# Mutating a minibinder against a monooxygenase reductase component

The starting design is a 64-residue minibinder with four helices. Its target is the reductase component of 3-hydroxy-9,10-secoandrosta-1,3,5(10)-triene-9,17-dione monooxygenase from Anaerolineae, or possibly one domain of it.

Target sequence: MDAVNNETLKMVMRNWTSGVGVVTSSYQGERSGTTISSFASVSLDPPLVLFNLTGENATRMMIEQSGKFGVSMLAYDQHDLSEIFAGFGRRVEDRFAGLQTFTLKGGVPLLPDALAWLDCEVFQIVPLPGSSLIIGKVVDGKLGEYRCPLVYHNRAYVDIINDSACKGKIKSF

Starting design: DLEELLAKLLDIFENYGPKSFEEFKELAKEYGGDKGVEILEDFRDTQNKDFESQLEEAYRKARR

Predicted starting complex, target first:
Amino acid sequence: MDAVNNETLKMVMRNWTSGVGVVTSSYQGERSGTTISSFASVSLDPPLVLFNLTGENATRMMIEQSGKFGVSMLAYDQHDLSEIFAGFGRRVEDRFAGLQTFTLKGGVPLLPDALAWLDCEVFQIVPLPGSSLIIGKVVDGKLGEYRCPLVYHNRAYVDIINDSACKGKIKSF
Amino acid sequence: DLEELLAKLLDIFENYGPKSFEEFKELAKEYGGDKGVEILEDFRDTQNKDFESQLEEAYRKARR
């Protein structure tokens, strides 16, 4: 059976909603980070998460070298961090410039003021056509101050606060 | 010509260094019109990660 064409897949996937995170790593005094939206929790025991990195990516290479990475889950007011770690800026060689990073047990730089953080060791890297699927074992985690998440939907950052106010419309389950 | 447009978009991204997606779209429209903007909007589809690597991959594919 033939695969779906690219345009149909893209149009369908615009209906899927995701959070936004930044994956970071460090190795031998260097650090790298890149924005992701393909993040998922896939096992509680062992505690596994995954994400996908497309193409040749400096952060993927550093993760392979170091065997570790961090995830900073972005809040609704951090779209600028998302753009910085997507590569925008004045040829910024150090995307971390001007940021007060911190570390958890694994020592990977984590971004300030996010919703939450994970510190991971690489569990497995699965090569795919045009990308790599990275599976990590979570070795540490921390919650930030609660506020609404940065949301990606239909090729855009969307603000769930403004439509229904995150504070006033999100039901507890 | 798709290859020429992608080479130009990559040059803008790397050498001009737009500060945001919106600024990049403005520059892309100036140099490539609606087609330039459509290419950038297409990168915003699901799995949008790093624009530099996306541009480099698209350019390599167009050259083949």

All structures and outcomes here come from computation, not from binding measurements.

Binder F13, F21, F24 and F51 gather around F88 in a target loop, while the binder's backbone hydrogen-bonds to target E83, A86, G89 and Y152. Binder D45 forms salt bridges with target R14 and R155, and binder D50 with target R95.

Each design mutates the best binder so far, called the template, and is compared with it.

## F24W and R44Y

Q: What follows from placing large aromatics in helices 2 and 3 with F24W and R44Y?

A: The design comes out behind in the prediction. In the template, F24 rests against target F88, while R44 lies along target R155 and bonds through its backbone to target Y152. The mutant cannot be placed reliably. Crowding is plausible, but either ring could be responsible.

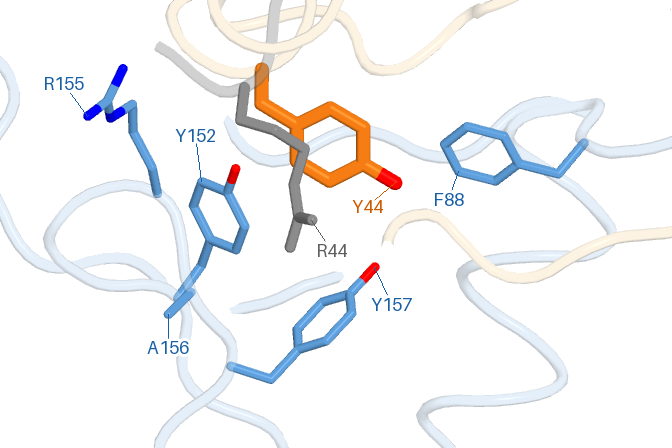
R44Y near target Y152, R155 and Y157, with the old side chain gray, the new one orange and target residues blue. Each close-up shows one of several predicted models, with close polar atoms joined by dashes; only those that persist from model to model count as bonds in the text.

## E41Q and D45E

Q: How does helix 3 take two conservative mutations, E41Q and D45E?

A: The modelled interaction gets much weaker, and the binder's position becomes uncertain. E41 only grazes target R155, whereas D45 touches target K10 and pairs with target R14 and R155. A longer acid may fit this basic pocket poorly, though losing the charge at 41 could also matter.

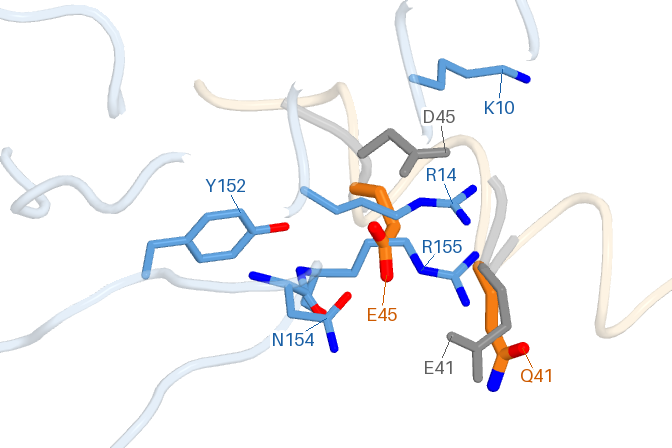
E41Q and D45E, overlaid on the template's pose, with target K10, R14 and R155.

## E14M and D42Y

Q: What if E14M in helix 1 and D42Y in helix 3 replace two acids?

A: The pair is predicted to destabilize the complex greatly. E14 merely brushes target R91, and D42 sits near another acid, target E7, so removing it might seem helpful. Yet no dependable pose emerges. Perhaps negative charge is valuable along this largely basic surface.

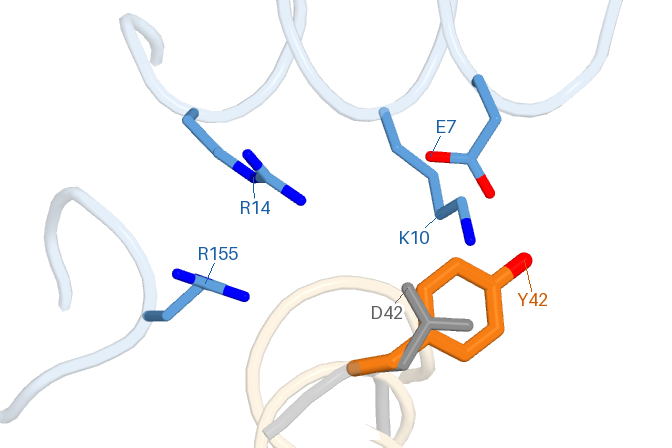
D42Y, overlaid on the template's pose, with target E7, K10, R14 and R155.

## D50S and F51Y

Q: What do D50S and F51Y do where a loop enters helix 4?

A: The modelled interaction weakens, leaving no trustworthy pose. Serine cannot reproduce D50's salt bridge with target R95, and tyrosine adds a polar hydroxyl to a ring that lies against target F88. Either could be costly.

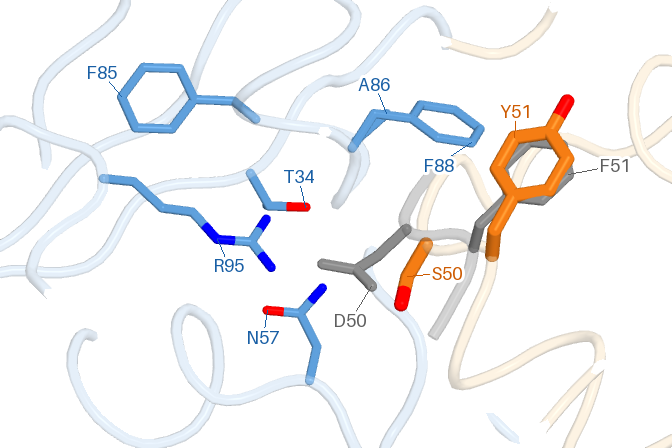
D50S and F51Y with target A86, F88 and R95.

## F21K

Q: What happens when F21K puts a positive charge in helix 2?

A: This design comes out far behind in the prediction. F21 contacts target F88, and its backbone bonds to target E83. Lysine might have paired with that acid, but the binder finds no settled placement, suggesting that the nonpolar ring matters more.

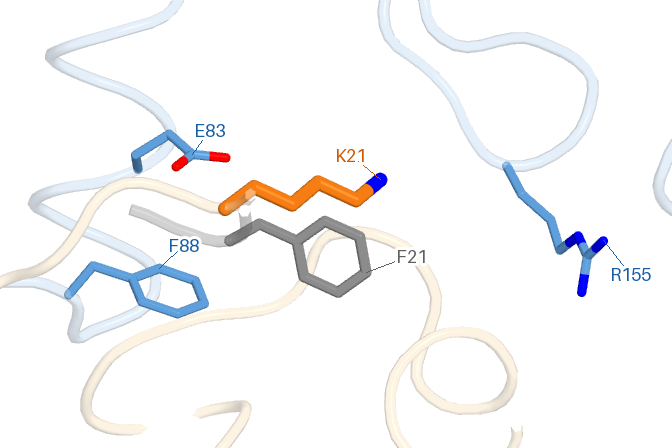
F21K, overlaid on the template's pose, with target E83 and F88.

## R44L

Q: What is the effect of R44L alone in helix 3?

A: The modelled interaction is essentially unchanged, so the template stays. Leucine keeps the backbone bond to target Y152 and the contact with target R155, implying that arginine's charge is dispensable. New backbone bonds from binder Q47 and K49 to target S37 and T35 bring no net gain.

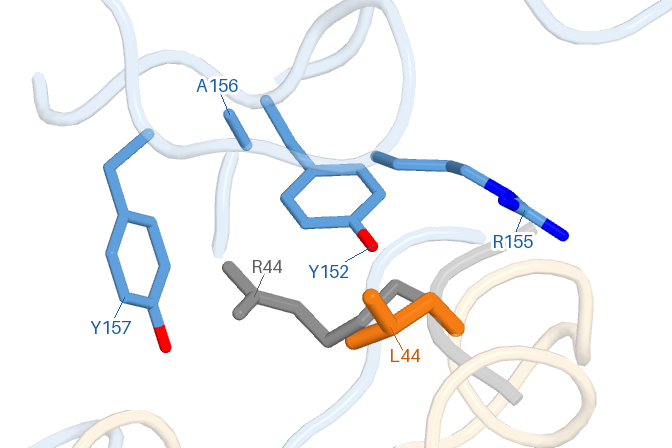
R44L with target Y152, R155 and Y157.

## F51K

Q: How does the start of helix 4 respond to F51K?

A: Lysine is predicted to destabilize the complex severely. F51 sits against target F88 and shares a backbone hydrogen bond with target A86; the mutant has no reliable pose. A charge probably suits this nonpolar patch badly.

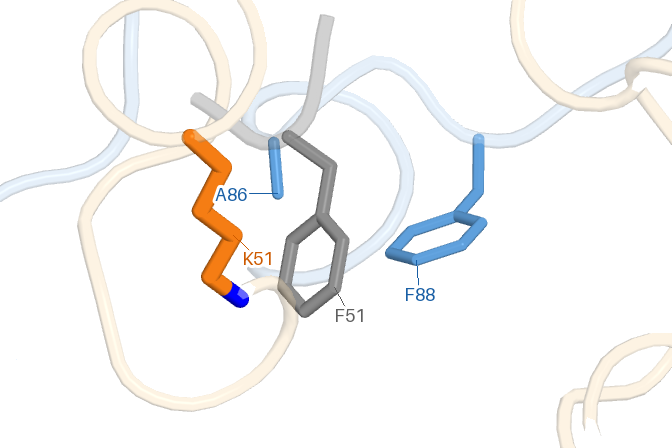
F51K, overlaid on the template's pose, with target A86 and F88.

## K49H and F51M

Q: What about K49H in the loop before helix 4, together with F51M?

A: The design comes out ahead in the prediction and becomes the template. K49 hardly reaches target T35 and A86, but H49 nestles against target T35, I36, S37 and Y152 and hydrogen-bonds to S37. Binder Q47 gains a backbone bond to that same serine, and M51 preserves the phenylalanine's contacts. A compact polar ring seems to suit this site, although neither mutation is tested alone.

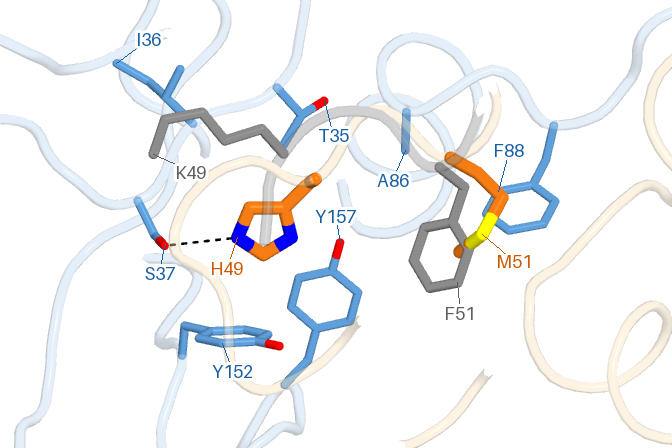
K49H and F51M with target T35, I36, S37, F88 and Y152.

## F13L and N15Y

Q: How does helix 1 fare with F13L and N15Y?

A: The modelled interaction gets weaker. L13 still meets target F88 but loses target G87, and Y15 lacks N15's backbone bond to target R91. New contacts elsewhere, including binder D50 with target T34, apparently fail to make up for the loosened hold.

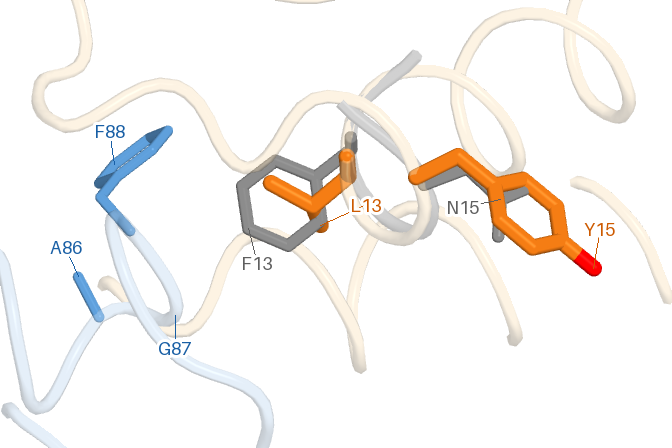
F13L and N15Y with target A86, G87 and F88.

## P18V and S20E

Q: What comes of P18V and S20E, in the loop after helix 1?

A: The prediction puts this design far behind, with its placement unresolved. P18 shares a backbone bond with target G89, and S20 skims target E83 and F88. Losing proline may loosen the loop, or the new glutamate may repel target E83.

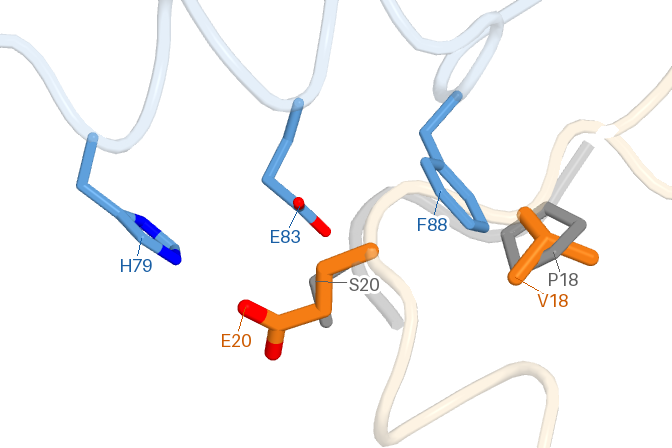
P18V and S20E with target H79, E83 and F88.

## F21V and F24L

Q: What if F21V and F24L make helix 2's two phenylalanines aliphatic?

A: The modelled interaction becomes far weaker. Both replacements still touch target F88, but position 21 loses its backbone bond to target E83. Despite new salt bridges elsewhere, the smaller side chains probably leave the target's ring poorly enclosed.

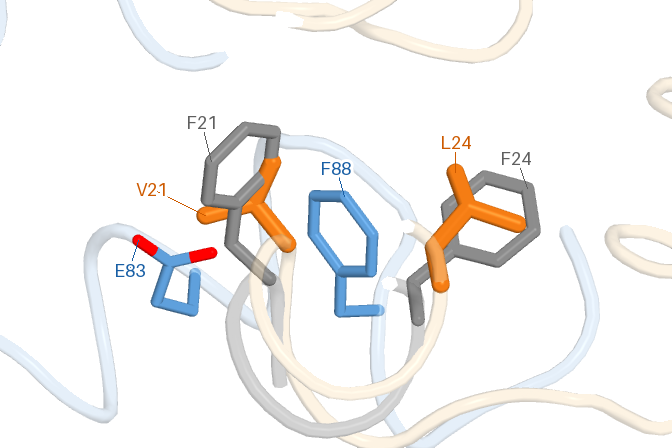
F21V and F24L with target E83 and F88.

## F21L and R44A

Q: Where do F21L and R44A leave the design?

A: It comes out behind in the prediction. A44 retains the contacts with target Y152 and R155. L21 touches target F88 but, like valine, loses the bond to target E83. That points toward position 21, without isolating it.

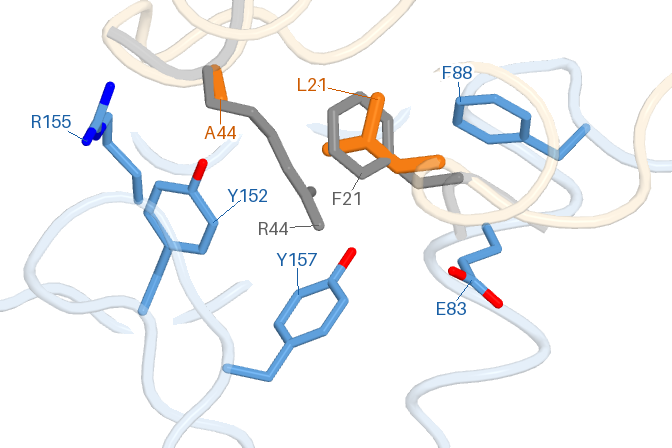
F21L and R44A with target E83, F88, Y152 and R155.

## N15R and E41D

Q: What do N15R in helix 1 and E41D in helix 3 contribute?

A: The design stays about level in the prediction and is not kept. R15 gives up the backbone bond to target R91, and D41 grazes target R155 just as glutamate does. Both positions look peripheral.

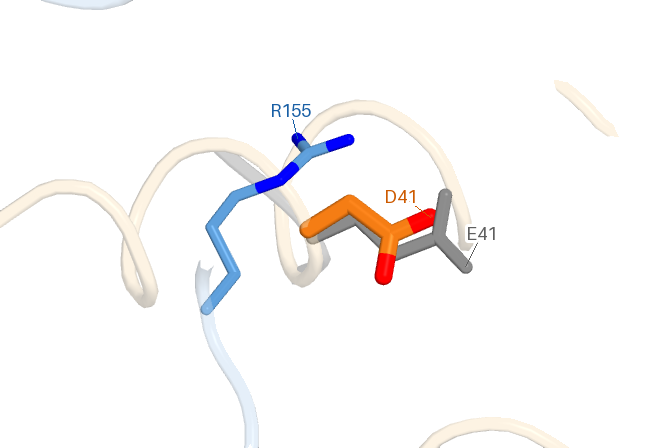
E41D with target R155.

## F13Y and N48D

Q: What results from F13Y in helix 1 plus N48D in the loop before helix 4?

A: The modelled interaction hardly changes, and the template stands. Y13 hydrogen-bonds to the backbone of target G87 but loses target F88. D48 keeps asparagine's contacts with target T54 and adds target L53, N57 and the T54 backbone. A gain and a loss may be cancelling.

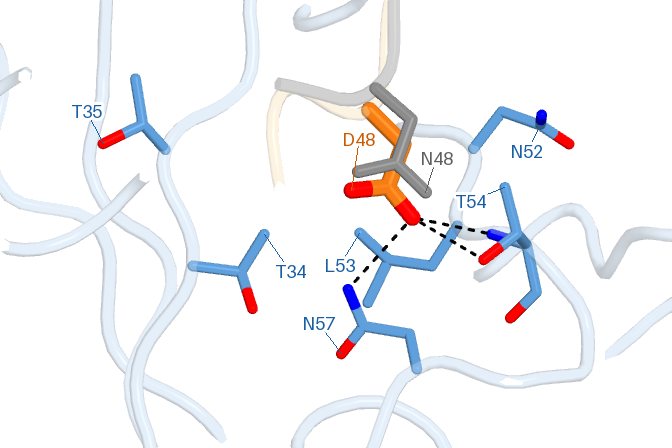
N48D with target L53, T54 and N57.

## E56N

Q: What does removing a charge from helix 4 with E56N do?

A: It is predicted to leave the complex about as stable, and is not carried forward. Neither side chain makes a lasting contact with the target in this comparison.

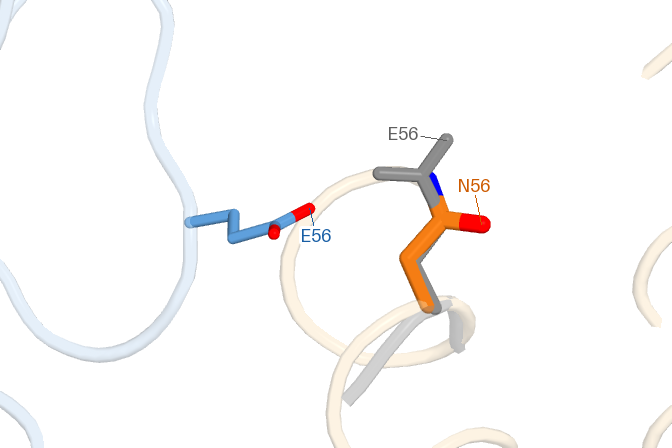
Binder mutation E56N with the target's own E56.

## N48D

Q: What does N48D do by itself?

A: It is predicted to stabilize the complex, giving a new template. Where N48 engages only target T54, D48 also touches target L53 and hydrogen-bonds to the T54 backbone and target N57. A carboxylate is a good acceptor for such donors. By inference, F13Y offsets this gain when the two are combined.

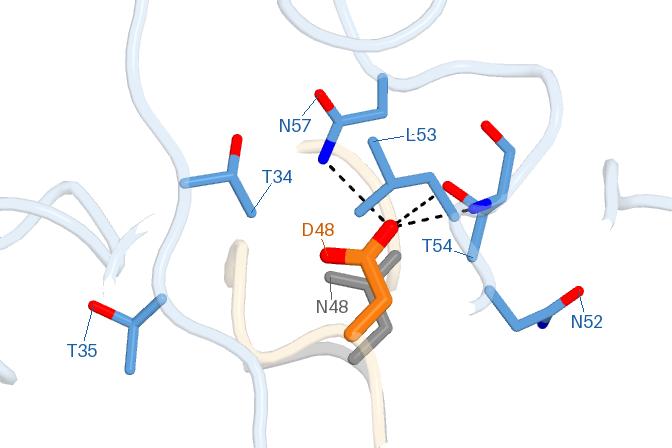
N48D alone with target L53, T54 and N57.

## S20H and D48E

Q: How do two loop mutations, S20H and D48E, affect the new template?

A: The modelled interaction gets much weaker. H20 loses serine's faint contact with target E83 and F88, while E48 keeps the hydrogen bonds to target T54 and N57. The contacts do not explain so large a drop.

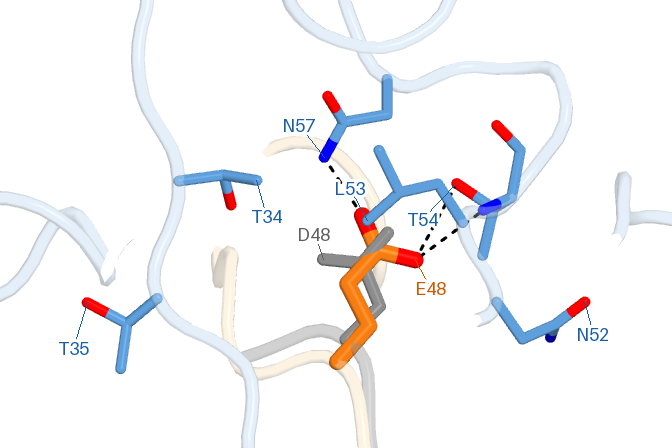
D48E with target L53, T54 and N57.

## D48E and S53D

Q: And when D48E is paired with S53D in helix 4?

A: The design comes out behind in the prediction. E48 again preserves the bonds. D53 trades serine's close fit against target E56 and N57 for a hydrogen bond to N57, bringing another acid to an acidic area. Both glutamate designs fall behind, hinting that length matters at 48, though D48E is never isolated.

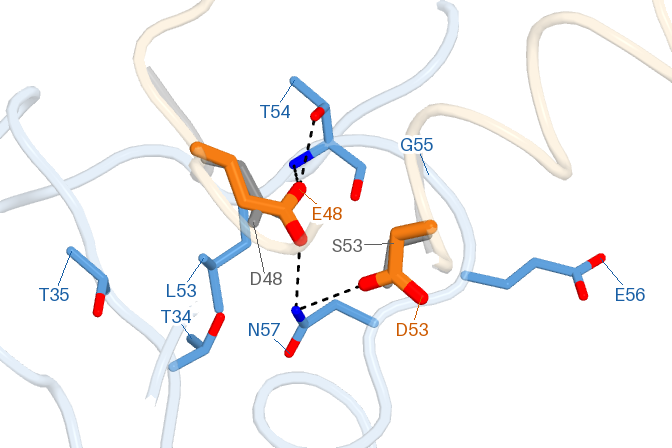
D48E and S53D with target T54, E56 and N57.

## E56K and E57Q

Q: What happens when E56K and E57Q replace neighbouring acids in helix 4?

A: The modelled interaction gets stronger, and both mutations are kept. In this template, both glutamates lie near the negative charge of target E56. Now K56 rests against that residue and Q57 against target T54. Relief of repulsion is the likely reason, but the credit cannot be divided, and E56N alone made little difference on the previous template.

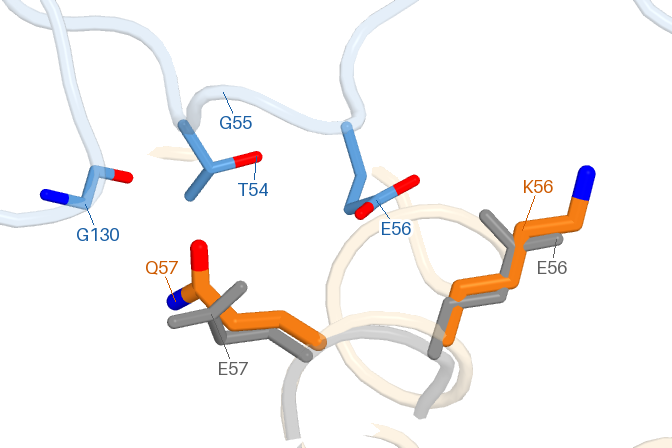
E56K and E57Q with target T54, G55 and E56.

## The final design

The best design overall carries N48D, K49H, F51M, E56K and E57Q. It comes out far ahead of the start in the prediction, with a confidently modelled interface.

Final sequence: DLEELLAKLLDIFENYGPKSFEEFKELAKEYGGDKGVEILEDFRDTQDHDMESQLKQAYRKARR

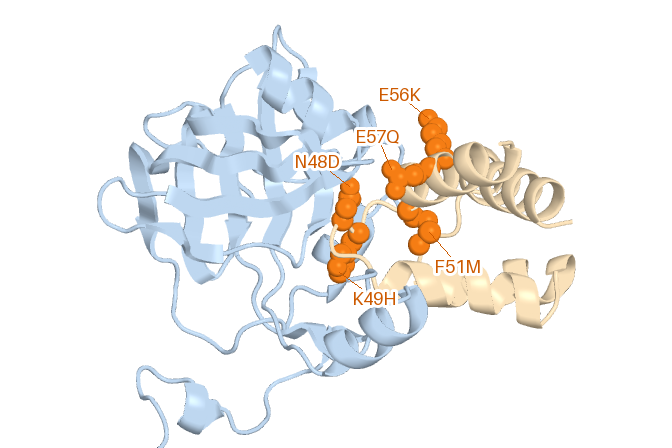
The final complex, with the target pale blue, the binder pale orange and side chains that differ from the start as orange spheres.

## What this target wants

Around target F88, the predictions favor a nonpolar cluster: phenylalanines at binder 13, 21 and 24, with methionine accommodated at 51. They disfavor lysine at 21 or 51, and designs that shrink the three rings fall behind. The neighbouring loop fares best with P18 and S20 intact.

Facing target K10, R14 and R155, the predictions favor keeping binder D42 and D45, both salt-bridged in the final model, along with D50 opposite target R95. That evidence comes from paired mutations. Binder 44 bonds through its backbone and accepts leucine.

In the loop before helix 4, they favor a short acid at 48 for target T54 and N57, and histidine at 49 against target T35 to S37 and Y152. Near target E56, they favor neutral or positive side chains, such as binder S53, K56 and Q57, over a cluster of acids.